User: My target is a VOC family protein from Bacillota, and my binder is a nanobody. How does the starting design sit on it?

Target: MGPIILVENLERSRDFYERILKQKVLIDFGVNISFEGGLAIHLSSHYDEVHLNKGVSSIIYGSNNAILSFETEELDEIYSDLKQLKVEFVHEIQEAPWGQRGITFYDPDNHVVTIGETMEIVIKHLYHQGLSIDEVVRKTAMPKAFVEETMQLLN

Starting nanobody: EVQLVESGGGVVQPGGSLRLSCAASGFIIGLATMYWYRQAAGIERELIASIDRLGITAYVDSVKGRFTISRDNSENTMYLQMNSLRAEDTGLYYCAKPLPKIRLIGPPFPPIKLVWGQGTLVTVSS

This is the structural model for those sequences.
């Protein structure tokens, strides 16, 4: 069971998440579509009718107070695709203080979405830059066992 | 849409050299991780070299120091320079790239799926 986001238009949001964000539809319940990995989208008017009962206008979009966080092993290819599709970026590729690169943008209902590199990719690149395992642990704040295991993996 | 086409295979004497090419279309090669695999008769494909978008390379021990992976982004083409070839280097050589995946932060990432070229044969005759 993962996050449910409320959307004004199911077809528009399904197209965004399925086609642009490459999410696989798990179940289409009509007013709710769940994706593999735990995300679901739910029609906001139906959610208000059944649960909130405060009127659809009480549902506020664009508050920037919640983030849907995704990860990928191919950030640069994904960024290039998103740029060609002209998504509304909050920021293009930026590196966080812990070494992870990521992008942030809005979905069609102005939910904030971020896509970051997997931490395995971050650790690999830091190690190749010359950081010791202990330096990588301090930089990334990842458990030492995770860093060590990542360094021993082959393709 | 995504296509990889290997070329440059052939017959060469032990100690000789060959340069393999992997022409890519449908994506920008400089933005992706790229792989070279080889397959000897009766054996599963073996990863032998990789290059990531930063140009960081990795090699298996059996080819290290003899093979060099590189790419030319202006030609959208990856290369494998093979020097000091040995009879055990005989096999089909494939280039490959992962399909990009995006997942909600959570459980372990699913297994990587690869897009493959058709392969190019390298024979090192003794």
């Amino acid at each position: 069971m993962g996050p449910i986001i409320l959307v004004e238009n199911l077809e528009r949001s399904r197209d965004f998440y399925e086609r642009i964000l490459k999410q696989k539809v798990l179940i289409d319940f009509g007013v709710n579509i769940s994706f593999e990995g735990g995300l679901a989208i739910h029609l906001s008017s139906h959610y208000d009718e059944v649960h909130l009962n405060k009127g659809v206008s009480s549902i506020i979009y664009g508050s920037n107070n919640a983030i849907l966080s995704f990860e990928t092993e191919e950030l640069d290819e994904i960024y290039s695709d998103l740029k060609q599709l002209k998504v509304e970026f909050v920021h293009e590729i930026q590196e966080a203080p812990w070494g992870q690169r990521g992008i942030t943008f809005y979905d069609p209902d102005n939910h904030v979405v971020t896509i970051g590199e997997t931490m395995e990719i971050v650790i690999k690149h830091l190690y190749h830059q010359g950081l010791s395992i202990d330096e990588v642990v301090r930089k990334t704040a990842m458990p030492k066992a995770f860093v060590e295991e990542t360094m021993q993996l082959l393709n | 849409e995504v296509q990889l086409v290997e070329s440059g295979g052939g017959v060469v004497q032990p100690g000789g050299s060959l340069r393999l090419s992997c022409a890519a279309s449908g994506f920008i090669i400089g933005l992706a991780t790229m792989y070279w695999y080889r397959q000897a008769a009766g054996i599963e494909r073996e990863l032998i070299a990789s290059i990531d978008r930063l140009g960081i390379t990795a090699y298996v021990d059996s080819v290290k120091g003899r093979f060099t992976i590189s790419r030319d982004n202006s030609e959208n083409t990856m290369y494998l320079q093979m020097n000091s070839l040995r009879a055990e280097d005989t096999g089909l050589y494939y280039c490959a790239k992962p399909l990009p995946k995006i997942r909600l932060i959570g459980p372990p990432f699913p297994p990587i799926k690869l897009v493959w070229g058709q392969g190019t044969l390298v024979t090192v005759s003794s």

Reply: All structures and binding effects here are computed, not measured. Numbering runs sequentially along each chain, without an antibody scheme.

CDR3 makes most of the contacts. Its Pro100 and Ile102 rest against target Ile78, while Arg103 and Ile105 form backbone hydrogen bonds with a target strand at Glu71 and Ser69. CDR1 meets the target's acidic Glu74 and Asp76, and CDR2 reaches the helix carrying Lys124, His125 and His128. Each candidate is compared with the parent sequence, meaning the best design so far.

User: What does I28V/L104D do to affinity?

Reply: It reduces predicted affinity. In the parent sequence, Ile28 grazes target Ser80, and Leu104 lies against target Pro3 and Phe70. The candidate cannot be placed reliably, so its contacts are unknown, though aspartate plausibly suits that nonpolar patch poorly.

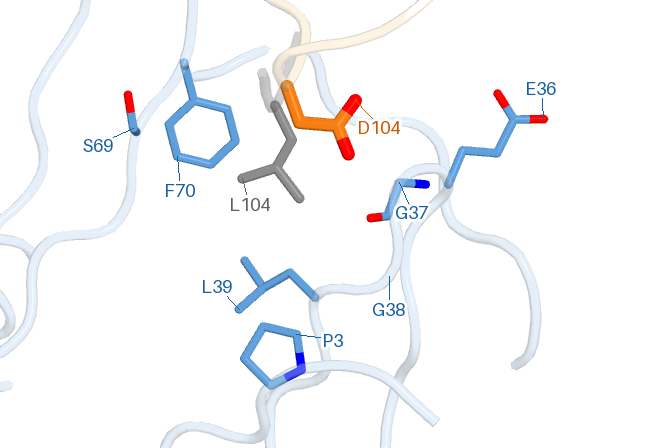
L104D near target Pro3 and Phe70, with the old side chain gray, the new one orange and target residues blue. Each close-up shows one of several predicted models, with close polar atoms joined by dashes; some don't hold up in repeat predictions, and the text doesn't count them.

User: Is binding enhanced by F27N/F109H?

Reply: No, it is predicted to be essentially unaltered. Asn27 loses a marginal contact with target Glu77, and His109 only brushes target Glu71 and Glu73, where phenylalanine packs. Binder Thr33 loses its hydrogen bonds, but a new salt bridge from Arg103 to target Glu73 may help compensate.

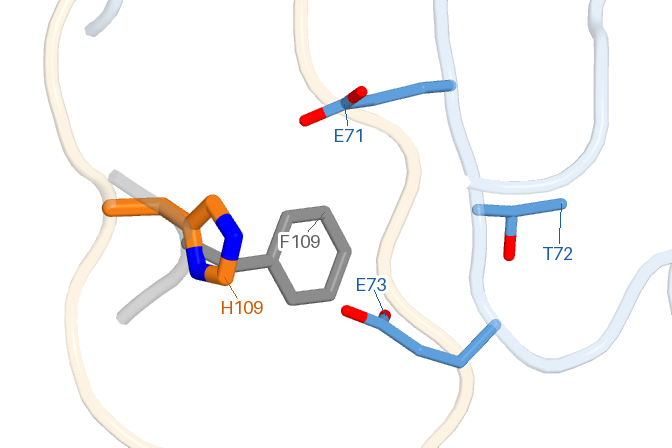
F109H beside target Glu71, Thr72 and Glu73.

User: I'm deciding whether to order P98K/K101R. Does it bind better or worse?

Reply: Far better in the predictions, and it becomes the parent sequence. Lys98 keeps proline's contact with target Glu74 and adds salt bridges to Glu73 and Glu74. Binder Arg101 retains the backbone hydrogen bond to target Thr72, adds one to Glu74 and pairs with Glu73. Positive groups that reach this acidic loop probably explain the gain, though neither substitution is tested alone.

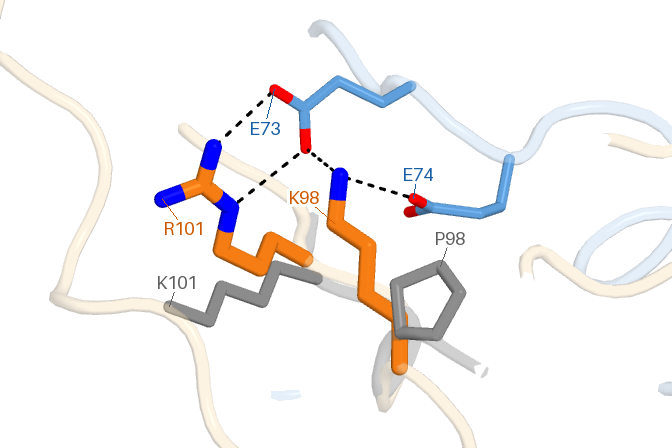
P98K and K101R with target Glu73 and Glu74.

User: Would P100R/L104I outcompete the parent sequence?

Reply: No, it is expected to lose by a wide margin. Pro100 nestles among target Lys22, Glu74, Glu77 and Ile78. Arginine gains salt bridges to target Glu77 and Asp81, but brings positive charge close to Lys22 and removes a ring that may hold CDR3 in shape. Ile104 still touches target Phe70, so I suspect position 100 more.

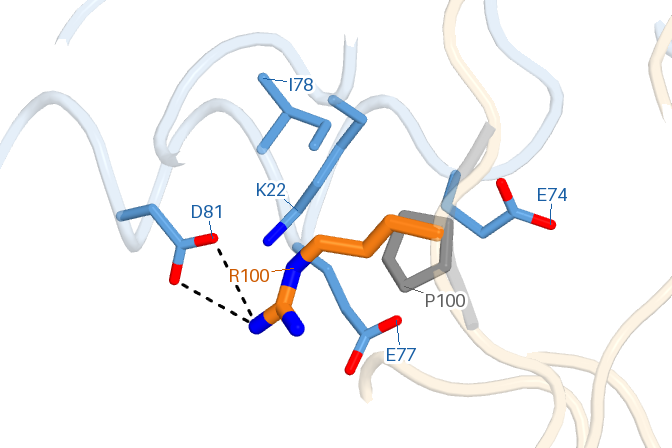
P100R among target Lys22, Glu77, Ile78 and Asp81.

User: Should I prioritize I28P/R53Y?

Reply: There is no particular reason to, as modelled binding is about the same. Pro28 loses the faint touch on target Ser80. Tyr53 stays against target Asp76 without arginine's salt bridges to Asp76 and Glu117, but also without its repulsion from target Arg101. Those effects may cancel.

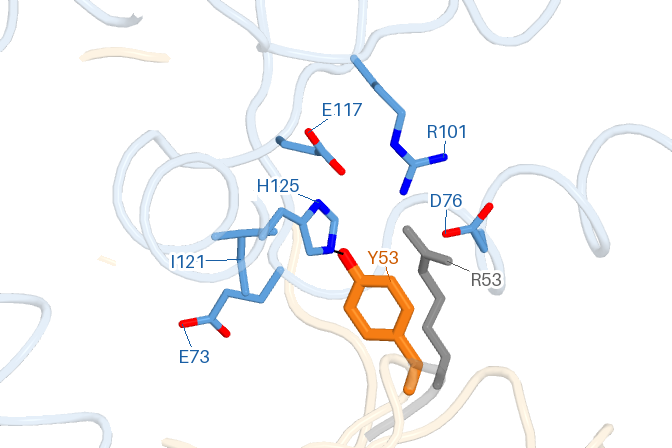
R53Y near target Asp76, Arg101 and Glu117.

User: What happens to affinity with R53Y/I105A?

Reply: Computed affinity falls. Here Tyr53 trades arginine's salt bridges for hydrogen bonds to target Arg101 and Glu117. Ala105 keeps the backbone bond to target Ser69 but loses isoleucine's packing along Ser69, Phe70 and Glu71. Since the previous candidate tolerates R53Y, that lost packing is the likelier cause.

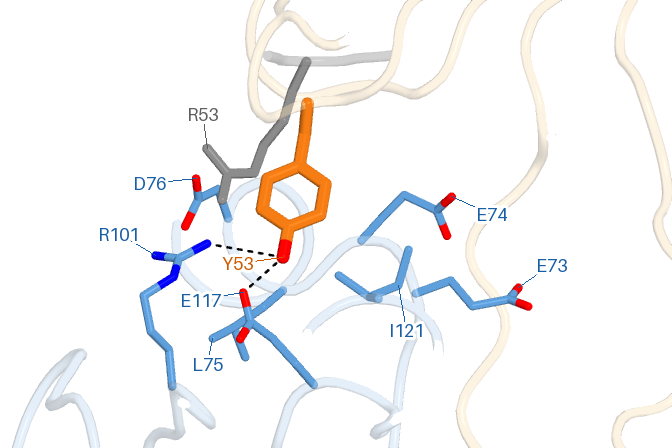
R53Y with target Glu74, Asp76, Arg101, Glu117 and Ile121.

User: Does I28S/P100S enhance binding?

Reply: No, predicted binding is diminished. Ser28 makes no lasting contact. Ser100 still touches target Lys22 and Ile78 and hydrogen-bonds to Glu77, but loses proline's contact with Glu74. With position 28 so peripheral, the missing shape and rigidity of Pro100 probably matter more.

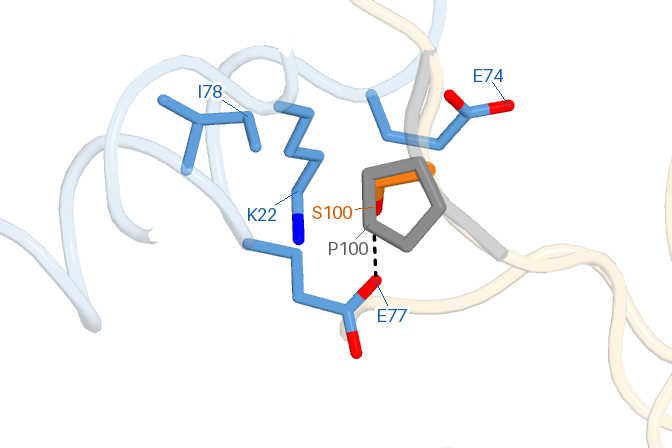
P100S among target Lys22, Glu74, Glu77 and Ile78.

User: If I order I105P/P107R, should I expect better or worse binding?

Reply: Better; predicted binding improves, and both substitutions carry forward. Pro105 lacks a backbone NH and gives up the hydrogen bond to target Ser69, yet still lies against Ser69 and Glu71. Arg107 touches target Gly37 as proline does, and binder Leu104 shifts from target Pro3 to Gly37. These contacts don't clearly explain the gain; loop shape or added positive charge may contribute.

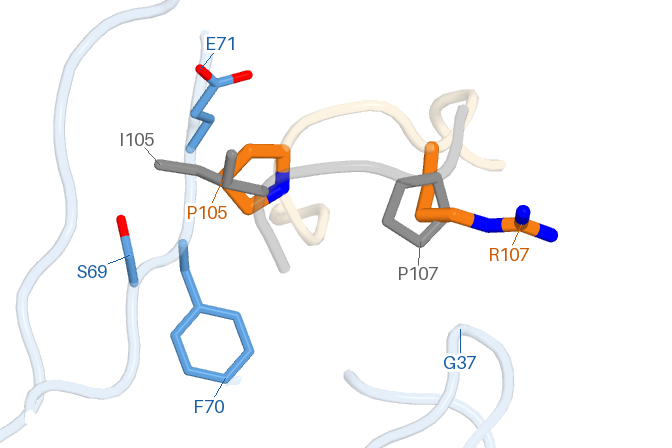
I105P and P107R beside target Gly37, Ser69, Phe70 and Glu71.

User: Would R53N/R101K beat this parent sequence in competition for the target?

Reply: No, the predictions suggest it would lose. Asn53 gives up the salt bridge to target Asp76 and scarcely reaches it. Binder Lys101 keeps both backbone hydrogen bonds but loses the bridge to target Glu73. Arginine's longer reach may matter at 101, although either substitution could contribute.

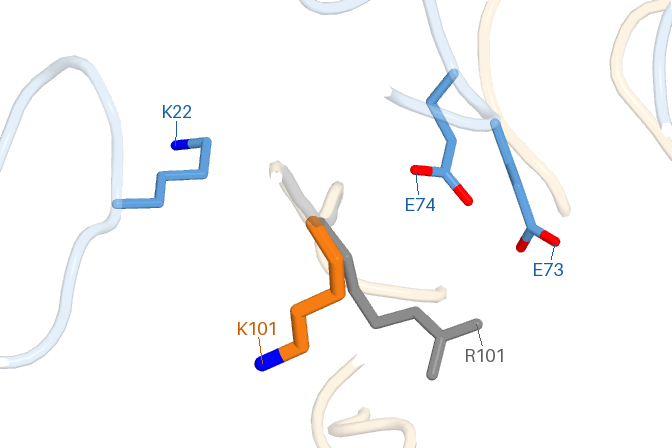
R101K near target Lys22, Glu73 and Glu74.

User: Does I28K/P100D deserve priority?

Reply: No, deprioritize it; computed binding falls sharply. Lys28 finds no stable partner. Asp100 makes new hydrogen bonds but abandons proline's packing against target Glu77 and Ile78, and sits near the negative Glu73. Binder Arg101 also loses its bonds to target Thr72 and Glu74, suggesting that repulsion and lost rigidity disturb the loop.

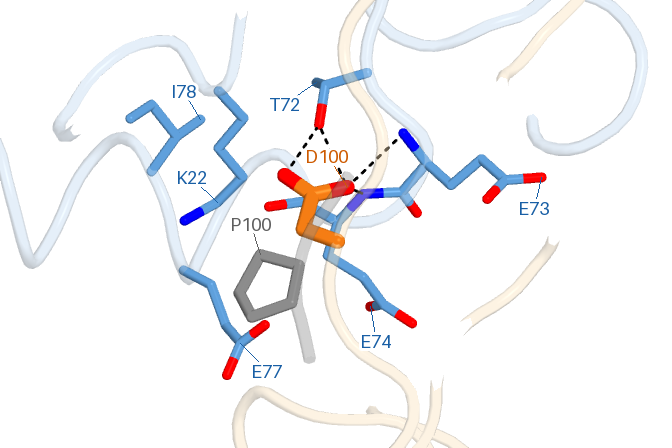
P100D with target Thr72, Glu73, Glu74 and Ile78.

User: How does K98P/P105A affect affinity?

Reply: It leaves predicted affinity about where it is. Pro98 loses the salt bridges to target Glu73 and Glu74, while Ala105 restores the backbone bond to target Ser69 and, this time, keeps packing there. Binder Thr33 also regains hydrogen bonds to target Glu74. The changes may balance, and the parent sequence stays.

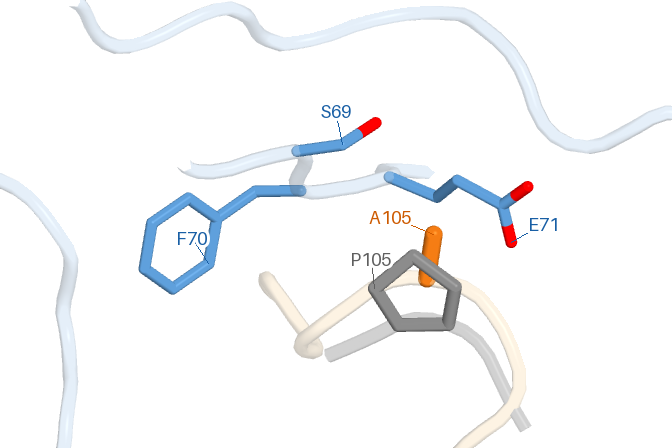
P105A along target Ser69, Phe70 and Glu71.

User: Is binding enhanced by R53D/A58D?

Reply: Yes, it is predicted to be enhanced, and this becomes the parent sequence. Asp53 removes the repulsion from target Arg101, but replaces a salt bridge to target Asp76 with a like-charge approach. Position 58 has no consistent contact before or after. Binder Leu54 gains packing against target Lys124, which may help, but the contacts leave this result largely unexplained.

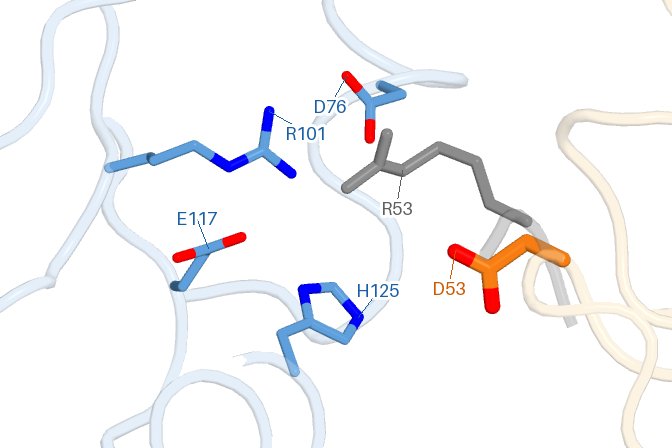
R53D near target Asp76, Arg101, Glu117 and His125.

User: I'm considering ordering L54Y/R103Y. Is it better or worse?

Reply: Much worse; modelled binding drops steeply. Tyr54 hydrogen-bonds to target Arg101 and Glu117 but loses leucine's contacts with target Lys124 and His128. Tyr103 keeps the backbone pairing with target Glu71 and forfeits the salt bridge. Poorer helix packing, the lost charge or both could be responsible.

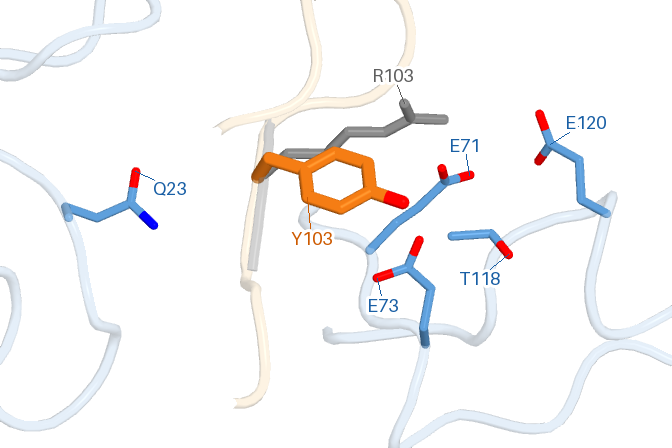
R103Y beside target Glu71, Thr118 and Glu120.

User: Would R103K/P105S outcompete the parent sequence?

Reply: Plausibly not; they look evenly matched in the predictions, so the parent sequence stays. Lys103 preserves both the backbone pairing and the salt bridge with target Glu71. Ser105 keeps proline's packing partners and adds hydrogen bonds to target Ser69, without evident net benefit.

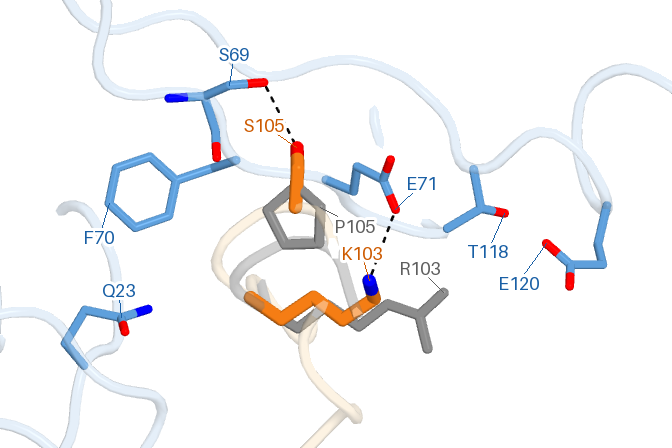
R103K and P105S along target Ser69, Phe70 and Glu71.

User: Should I prioritize L31H/D52E when choosing what to make?

Reply: No, predicted binding falls. His31 touches target Asp76 and Glu77 as leucine does, and Glu52 keeps the salt bridge to target Lys124. However, binder Leu54 loses contact with target Lys124 and His128. The longer acid may displace CDR2, though an effect of His31 cannot be excluded.

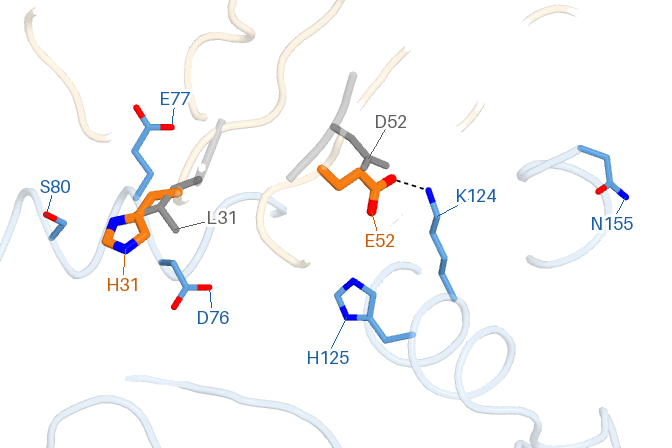
L31H and D52E with target Asp76, Glu77, Lys124 and His125.

User: Which design ranks highest overall, and what does this target want?

Reply: The best carries R53D/A58D/P98K/K101R/I105P/P107R. It is predicted to bind far better than the start, with a confidently modelled interface.

Its sequence: EVQLVESGGGVVQPGGSLRLSCAASGFIIGLATMYWYRQAAGIERELIASIDDLGITDYVDSVKGRFTISRDNSENTMYLQMNSLRAEDTGLYYCAKKLPRIRLPGRPFPPIKLVWGQGTLVTVSS

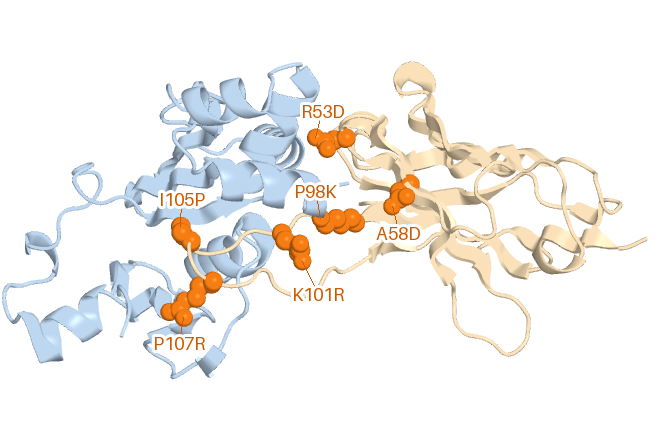
The whole final complex, with the target pale blue, the binder pale orange and side chains that differ from the start as orange spheres.

The predictions favor a CDR3 that brings positive charge to the target's Glu71, Glu73 and Glu74. That means arginine at binder position 101 and arginine or lysine at 103, with Lys98 compatible but apparently replaceable. They also favor compact, rigid Pro100 against target Ile78, and nonpolar Leu104 against target Phe70. Binder Ile102 packs extensively too, although it is never varied. Position 105 accepts several side chains where packing along the target strand survives, and the best design pairs Pro105 with Arg107.

In CDR2, the favored arrangement has Asp52 paired with target Lys124 and Leu54 lying along the same helix. Position 53 need not be positive, and Asp53 with Asp58 ranks well for unclear reasons.

The predictions argue against replacing binder Pro100, and against candidates with aspartate at 104 or tyrosines at both 54 and 103. New hydrogen bonds or salt bridges do not reliably make up for lost fit. Because every candidate changes two residues, these preferences for single positions remain inferences.